# Reshaping a nanobody against a phage tail assembly chaperone

Our target was a phage tail assembly chaperone from Aeromonas.

Target sequence: MTIDWTQRITQEQQTQQLANSLRALRDVAISKTSWLVDRHRDEQYAALATTLTAEQYADLLAYRQQLRDLPTATGWPAIEIPPPPAWLAQP

Starting nanobody, numbered sequentially along the chain: QLQLVESGGGLVQAGGSLRLSCTASGSASNMGWFRQGPGKEREFVAVISGYFGLTYYVDSVKGRFTISRDNAKNTLYLQMNSLKSEDTAVYYCAALGGAKPGLFYWGKGTRVTVSS

Predicted complex (target, then binder):
């Protein structure tokens, strides 16, 4: 039995590169939704009718928290980015 | 056991374009392109998510390369424009987390040579 330390180092590097790529995808997903949070908070602060319903806003915050917690999920880093709320994914 | 088959590599002059394809034998979650230049370690190029089509690119290819996928065909694409000699490499398709989380699948690669 022989261990190829060159192959072992390469596998660790590849795993780290994959983890970093998923962190980057996660950050993009969070960033794409930040304007929705900003608008909702501005509307609430100004006592205006909000564009998102309370349920939609709760779903959005939960999705964003799931994205932030992704590195602690079982199977990290070889896992899927969670799907956004259905109302966000529709055209 | 997910299989990945790349195609579309070849010889191209600097400033030219190529489109790489990678057909998967089944559904995959996140997919990406990596490359290995002569005498170098394999490095990240671009990644696309399985849902929502989120993408991310290494800085050296931003604005020149576009990753996309067609989930109905289980096919990943890399459109490479404004090619440079430093883009010369074997390009590998990779898939993450398909039906077996924690596993990574790699293709055999397709060679891209950019000549001056």
């Amino acid at each position: 039995m022989t261990i190829d330390w060159t192959q072992r180092i390469t596998q660790e590097q590849q795993t780290q590169q994959l983890a970093n790529s998923l962190r980057a995808l996660r950050d993009v997903a969070i960033s794409k939704t930040s304007w929705l949070v900003d608008r909702h908070r501005d509307e609430q602060y100004a006592a205006l009718a909000t564009t998102l319903t309370a349920e939609q806003y709760a779903d959005l915050l939960a999705y964003r928290q799931q994205l932030r917690d992704l590195p602690t999920a079982t199977g990290w880093p070889a896992i899927e980015i969670p799907p956004p709320p259905a109302w966000l994914a529709q055209p | 056991q997910l299989q990945l088959v790349e195609s579309g590599g070849g010889l191209v002059q600097a400033g030219g374009s190529l489109r790489l394809s990678c057909t998967a034998s089944g559904s995959a979650s996140n997919m990406g392109w990596f490359r290995q230049g002569p005498g170098k370690e394999r490095e990240f190029v671009a990644v696309i998510s399985g849902y929502f089509g989120l993408t991310y690119y290494v800085d050296s290819v931003k604005g020149r390369f576009t990753i996309s996928r067609d989930n109905a065909k289980n096919t990943l694409y890399l459109q490479m424009n404004s090619l440079k000699s430093e883009d010369t490499a074997v390009y590998y398709c990779a898939a993450l987390g398909g039906a077996k989380p924690g596993l990574f699948y790699w293709g055999k690669g397709t060679r891209v040579t950019v000549s001056s």

Every structure and outcome we will discuss was computed rather than measured, by predicting each complex and assessing its interface.

## 1. Y56W/L103I

Our first candidate, Y56W/L103I, ranked worse than the starting design, which stayed on as the parent, our best design so far. The binder's Y56 had rested against target A24, while its L103 had no consistent partner. The variant could not be placed reliably on the target, so we cannot say whether the larger ring or the branched isoleucine was responsible.

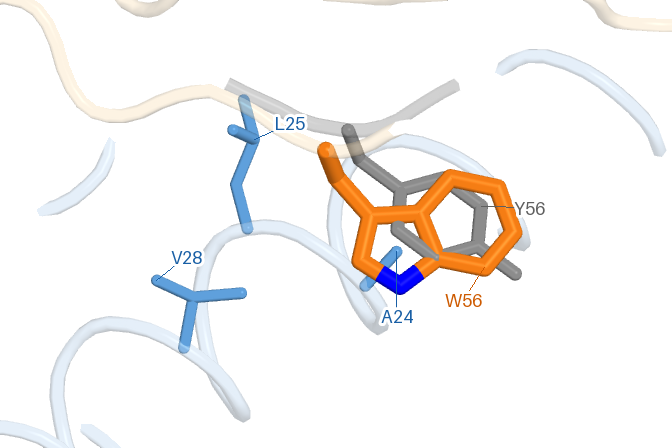
Y56W near target A24, L25 and V28, with the old side chain in gray, the new one in orange and the target's residues in blue. Dashes in these pictures mark polar contacts in a single prediction; the discussion ignores those that don't recur across predictions.

## 2. F52W/L54H

F52W/L54H also ranked worse than the parent. The binder's F52 had lain against target P84 and A89, and its L54 against target A29 and K32. This pair enlarged one hydrophobic side chain and made the other more polar, but the predicted pose was too uncertain to show what either did.

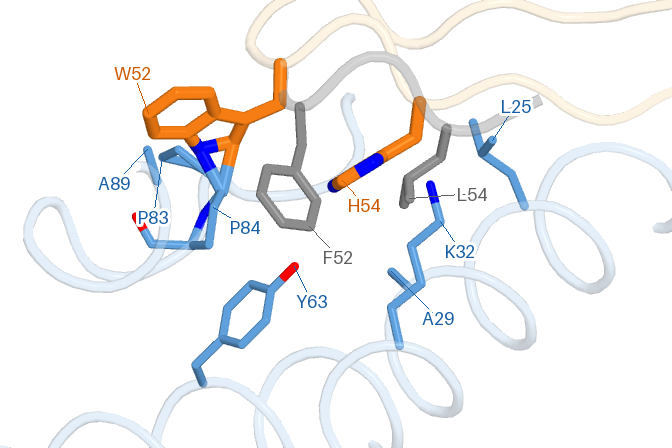
F52W and L54H among target A29, K32, Y63, P84 and A89.

## 3. Y56L

On its own, Y56L ranked worse. Leucine kept the position hydrophobic but removed the flat ring that had met target A24. Shape may therefore matter here, although no dependable pose emerged to confirm it.

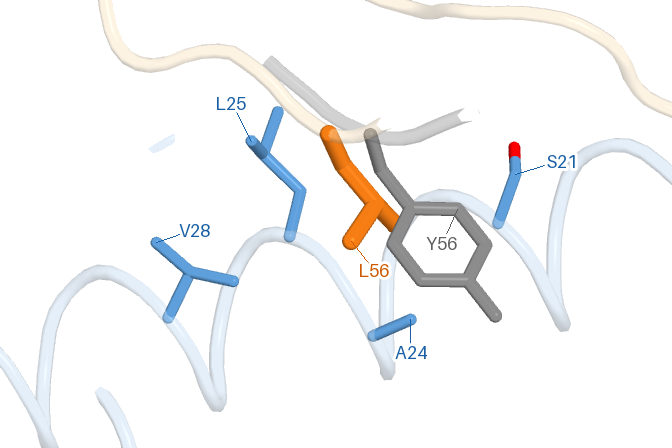
Y56L beside target S21, A24, L25 and V28.

## 4. V47S/P101F

With V47S/P101F, the design ranked far worse. In the parent, V47 sat against S21 and L25 on a target helix, and P101 just grazed target A78. Serine gave up hydrophobic surface, while phenylalanine replaced a proline that may have shaped the binder's loop. Either could have hurt, and the model found no convincing placement.

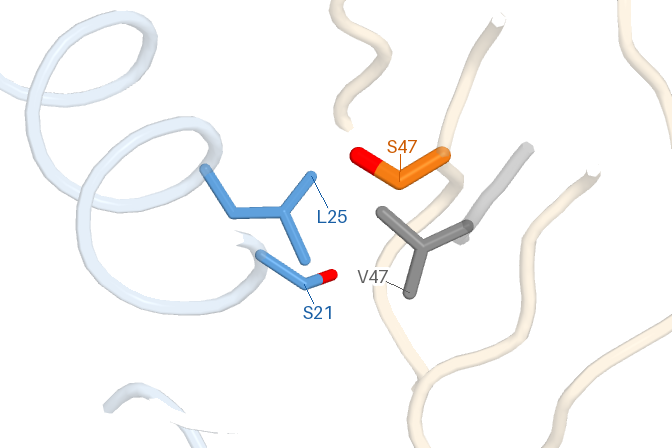
V47S opposite target S21 and L25.

## 5. V47L/G102I

Next came V47L/G102I, which ranked worse. Leucine lengthened the side chain facing target S21 and L25. Isoleucine replaced a glycine whose backbone had hydrogen-bonded to the backbone of target A78. Crowding at either site is plausible, but without a trustworthy pose it remains a guess.

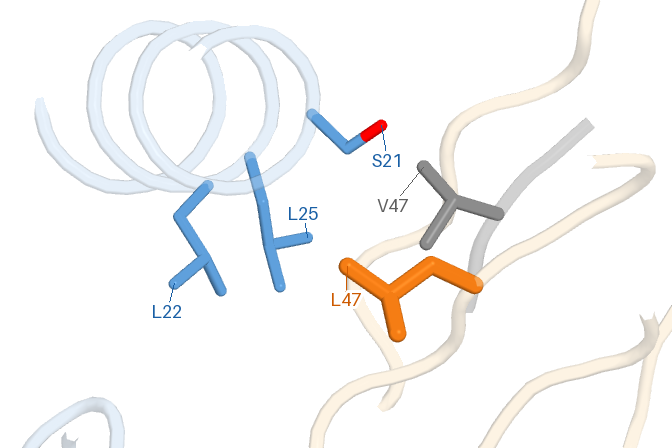
V47L with target S21, L22 and L25.

## 6. L96D/G102I

The candidate L96D/G102I ranked far worse, again with no reliable pose. Besides replacing the glycine that bonded to target A78, it put a charge at binder position 96. L96 had made no regular target contact, though aspartate could be costly if the site is sheltered from water.

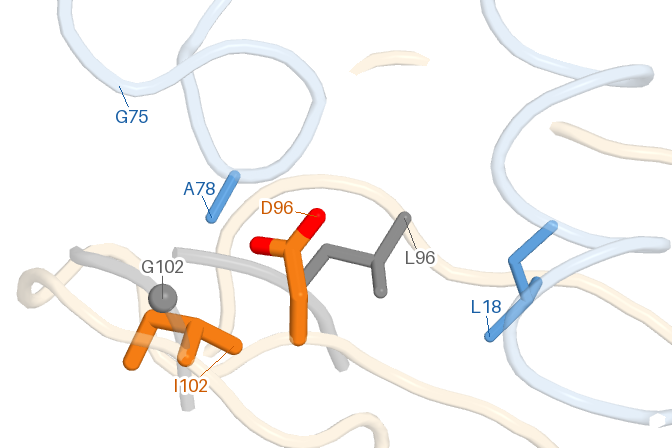
L96D and G102I near target L18, G75 and A78.

## 7. V47G/L54F

V47G/L54F ranked far worse as well, leaving the starting design as parent. Glycine removed the side chain that had met target S21 and L25, and phenylalanine added bulk where leucine had met target A29 and K32. We might suspect a gap at one site and crowding at the other, but the variant's placement was uncertain.

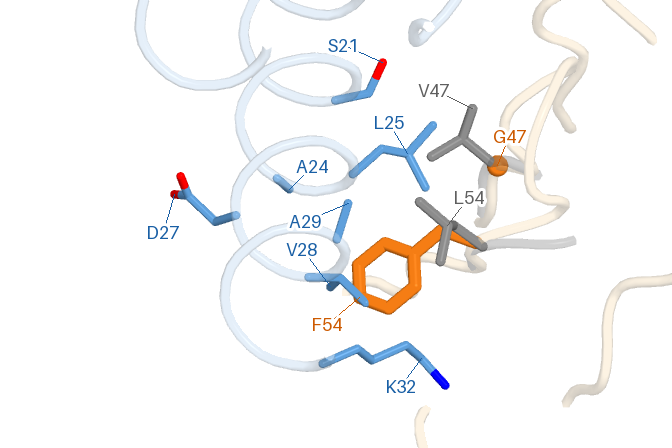
L54F and V47G, with the variant laid onto the parent's pose, beside target S21, L25, V28, A29 and K32.

## 8. S29G/F52W

S29G/F52W ranked better and became the new parent. Where F52 had touched target P84 and A89, W52 reached target A29, Y63 and P84, spanning helix and loop. Meanwhile, glycine at binder position 29 only brushed target E80, against which serine had packed.

The broader tryptophan ring is an appealing explanation, but the substitutions arrived together. Remember, too, that F52W had ranked worse when paired with L54H.

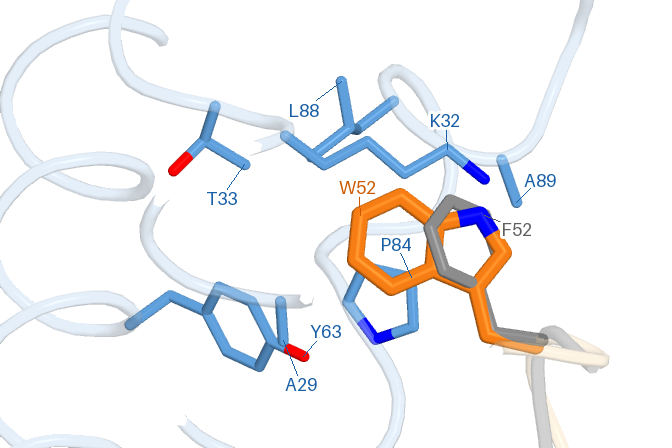
F52W surrounded by target A29, K32, T33, Y63, P84, L88 and A89.

## 9. L54D/G102L

Against this new parent, L54D/G102L ranked far worse. The binder's L54 had covered target L25, A29 and K32; aspartate instead touched target V28 and formed a salt bridge with K32. Binder L102 packed against target A78, which glycine now only skimmed. Elsewhere, binder R42 lost a backbone hydrogen bond to target Q17, and W52 lost target A29.

Notice that a new salt bridge did not rescue the candidate. The hydrophobic packing may have been worth more, though G102L could share the blame.

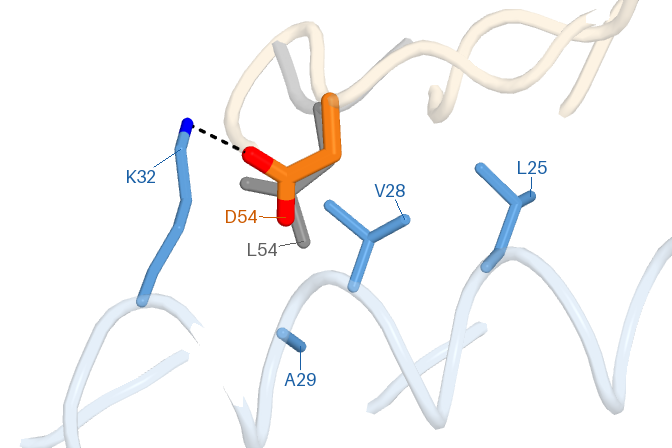
L54D alongside target L25, V28, A29 and K32.

## 10. G50Y/F104H

The pair G50Y/F104H ranked worse. The binder's F104 had nestled against target L18, P77 and A78, and the smaller, more polar histidine kept only L18 and A78. Tyrosine at position 50 made glancing contact with target E80, where glycine had had no steady partner. Binder G29 gained a backbone hydrogen bond to E80, apparently too little to compensate.

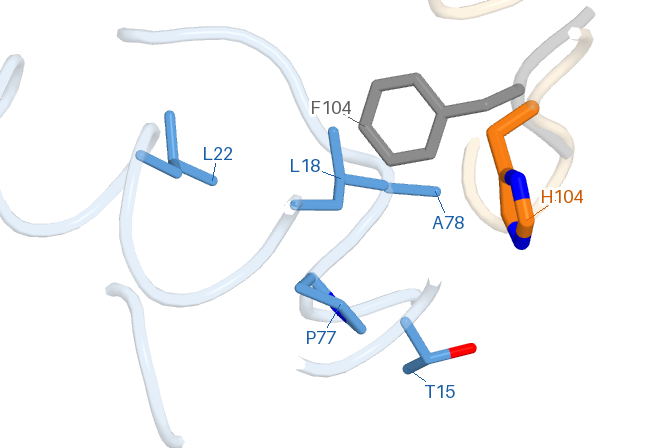
F104H near target T15, L18, L22, P77 and A78.

## 11. P101K/F104G

P101K/F104G likewise ranked worse. Lysine lost proline's faint contact with target A78, and removing the ring at 104 left only a slight touch on target L18. Binder L96 shifted from target I79 to L22. The uncovered hydrophobic patch seems a likely cost, although losing the proline may also have mattered.

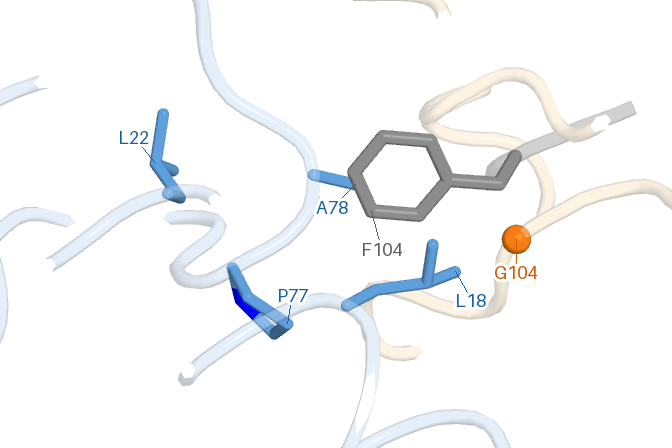
F104G facing target L18, L22, P77 and A78.

## 12. Y51N

The single substitution Y51N ranked better and was carried forward. Tyrosine had leaned on target P83, whereas asparagine hydrogen-bonded to the backbone of target I81. Binder N30 lost its packing against target L22 along the way.

Here we can credit one substitution. A loop can leave backbone groups available for hydrogen bonding, and a short amide probably suited this stretch of the target better than a bulky ring did.

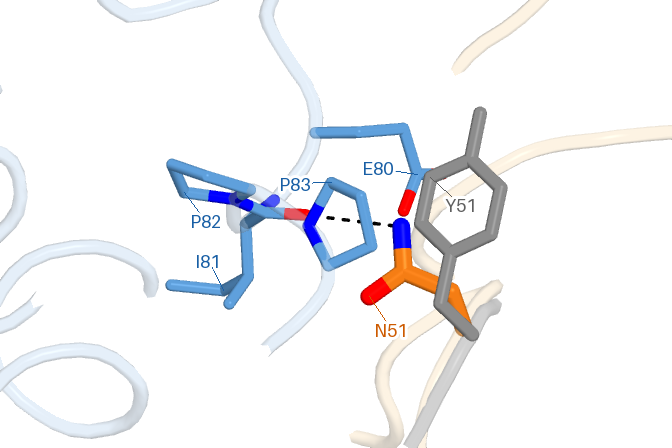
Y51N beside target E80, I81, P82 and P83.

## 13. N51Y/F104G

N51Y/F104G ranked worse than the updated parent. The restored tyrosine traded the hydrogen bond to target I81 for packing on E80, and G104 scarcely reached target L18. Binder W52 also lost target K32 and Y63, while L96 moved from target I79 to L18.

There were gains: binder N30 met target L25, and G102 made a backbone hydrogen bond to target T15. They seem not to have made up for the losses.

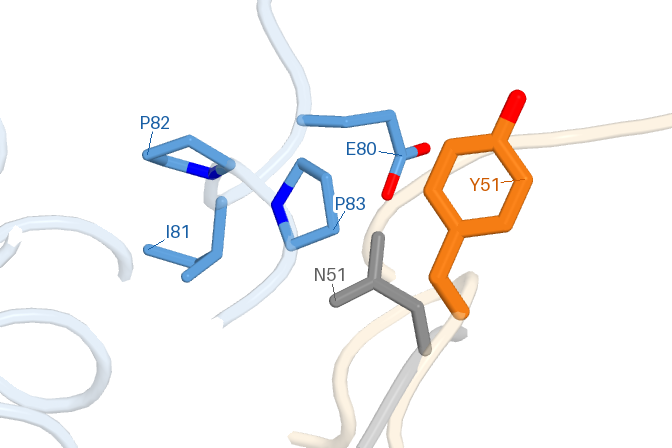
N51Y along the target stretch from E80 to P83.

## 14. V47H

V47H alone ranked far worse. Histidine still touched target S21 and L25, just as valine had, but the binder's F34 and W106 both lost contact with target L18. We can infer that the larger, more polar ring fitted poorly against the helix and disturbed the packing nearby. Keeping the same neighbours did not guarantee the same fit.

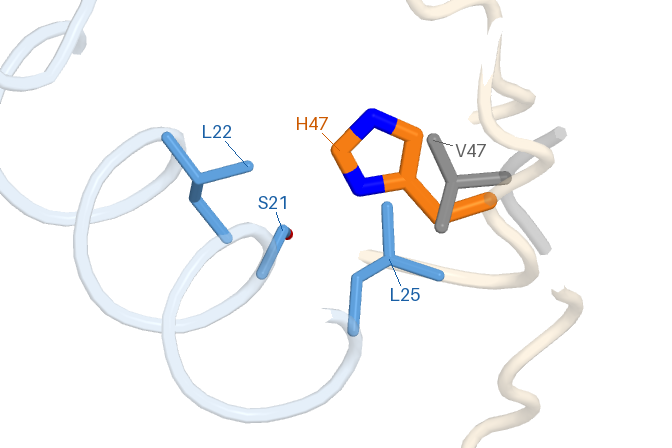
V47H against target S21, L22 and L25.

## 15. Y56L

Tried on the current parent, Y56L again ranked worse. This time we had contacts to examine: tyrosine had spanned target A24 and V28, while leucine reached only A24. Binder L54 picked up target L25, but V47 lost target S21. The ring probably supplied a reach along the helix that leucine lacked.

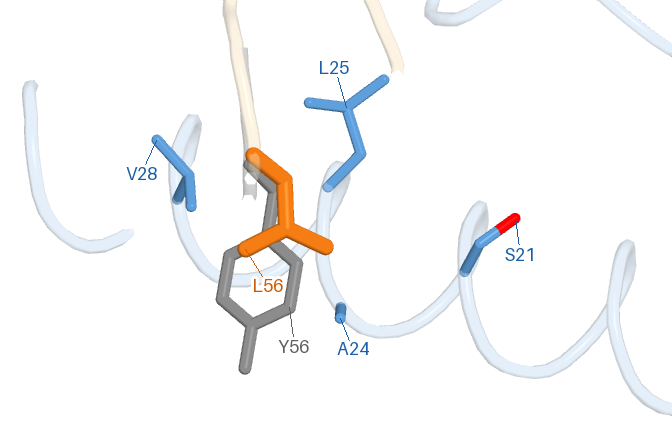
Y56L near target S21, A24, L25 and V28.

## 16. W52F/F104V

With W52F/F104V, the candidate ranked worse. In the parent, W52 contacted target A29, K32, Y63, P84 and L88, of which phenylalanine retained only P84. Valine at 104 kept target L18 but gave up P77 and A78. Both replacements were hydrophobic, suggesting that size mattered too, though we cannot divide the cost between them.

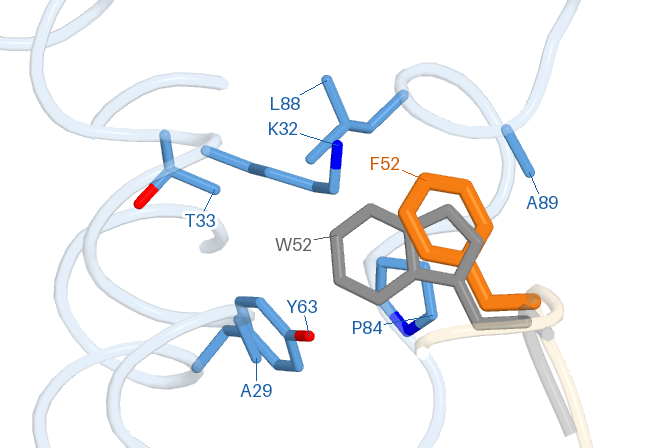
W52F amid target A29, K32, Y63, P84 and L88.

## 17. K100E/F104Y

K100E/F104Y ranked better, and both substitutions passed into the parent. Neither lysine nor glutamate at 100 held a steady target contact. Y104 stayed against target L18 and A78 but no longer packed on P77. Elsewhere, binder F44, S49 and N51 gained packing on target N20, I81 and P83, respectively, while binder R42 lost its backbone hydrogen bond to target Q17.

The contacts at the substituted positions do not explain the improvement. The interface may have settled differently, and neither substitution can claim the credit alone.

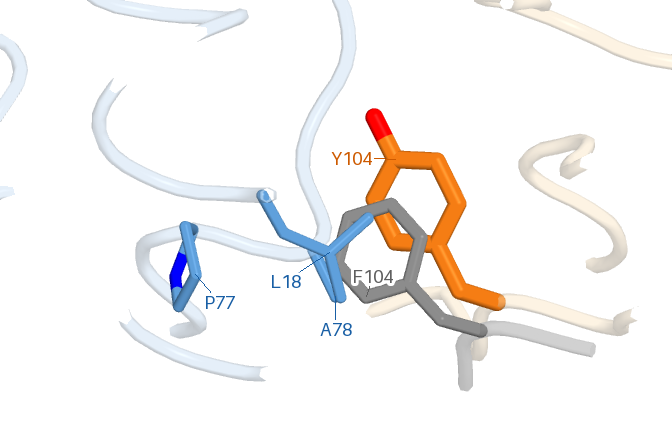
F104Y with target L18, P77 and A78.

## 18. Y56F

Y56F ranked about level with the parent, so tyrosine stayed. Phenylalanine met the same target residues, A24 and V28. Taken with the leucine results, this suggests that the ring did the useful work and the hydroxyl added little.

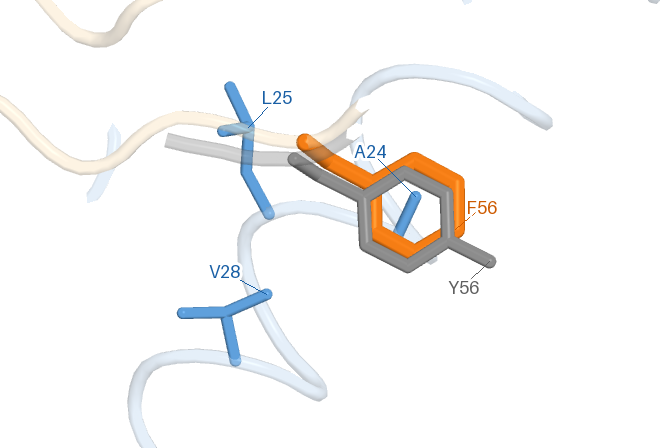
Y56F next to target A24, L25 and V28.

## What the predictions favored

The best design was candidate 17, carrying S29G/Y51N/F52W/K100E/F104Y. It ranked far better than the start, and its interface was predicted with confidence.

Final sequence: QLQLVESGGGLVQAGGSLRLSCTASGSAGNMGWFRQGPGKEREFVAVISGNWGLTYYVDSVKGRFTISRDNAKNTLYLQMNSLKSEDTAVYYCAALGGAEPGLYYWGKGTRVTVSS

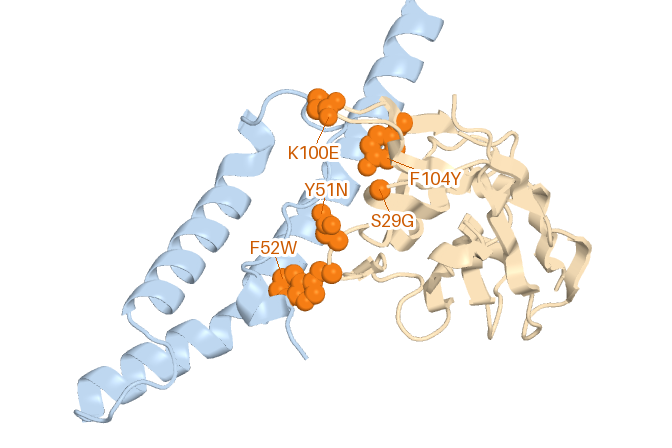
The whole final complex, with the target in pale blue, the binder in pale orange and the side chains that differ from the start as orange spheres.

So what did this target want? Along its helix, the predictions favored closely fitted hydrophobic side chains: a compact valine at binder position 47 against target S21 and L25, leucine at 54 against target V28, A29 and K32, and tyrosine or phenylalanine at 56 across target A24 and V28. The best design also placed tryptophan at 52 among target A29, T33, Y63, P84 and L88, and gathered binder F34, Y104 and W106 around target L18. The preferences at 52, 54 and 104 are less certain, because they came only from paired substitutions.

At the target's loop from I79 to I81, the predictions favored hydrogen bonds involving the backbone. Binder N30 and N51 offered short amides there, with the clearest evidence at 51.

The predictions argued against histidine at 47, leucine at 56 and a return to tyrosine at 51. More tentatively, they disfavored other replacements of V47, shrinking 52 or 104, aspartate at 54 or 96, and bulky residues at 102. Overall, they favored a binder that covered the helix with well-sized hydrophobic groups and met the loop with short polar ones.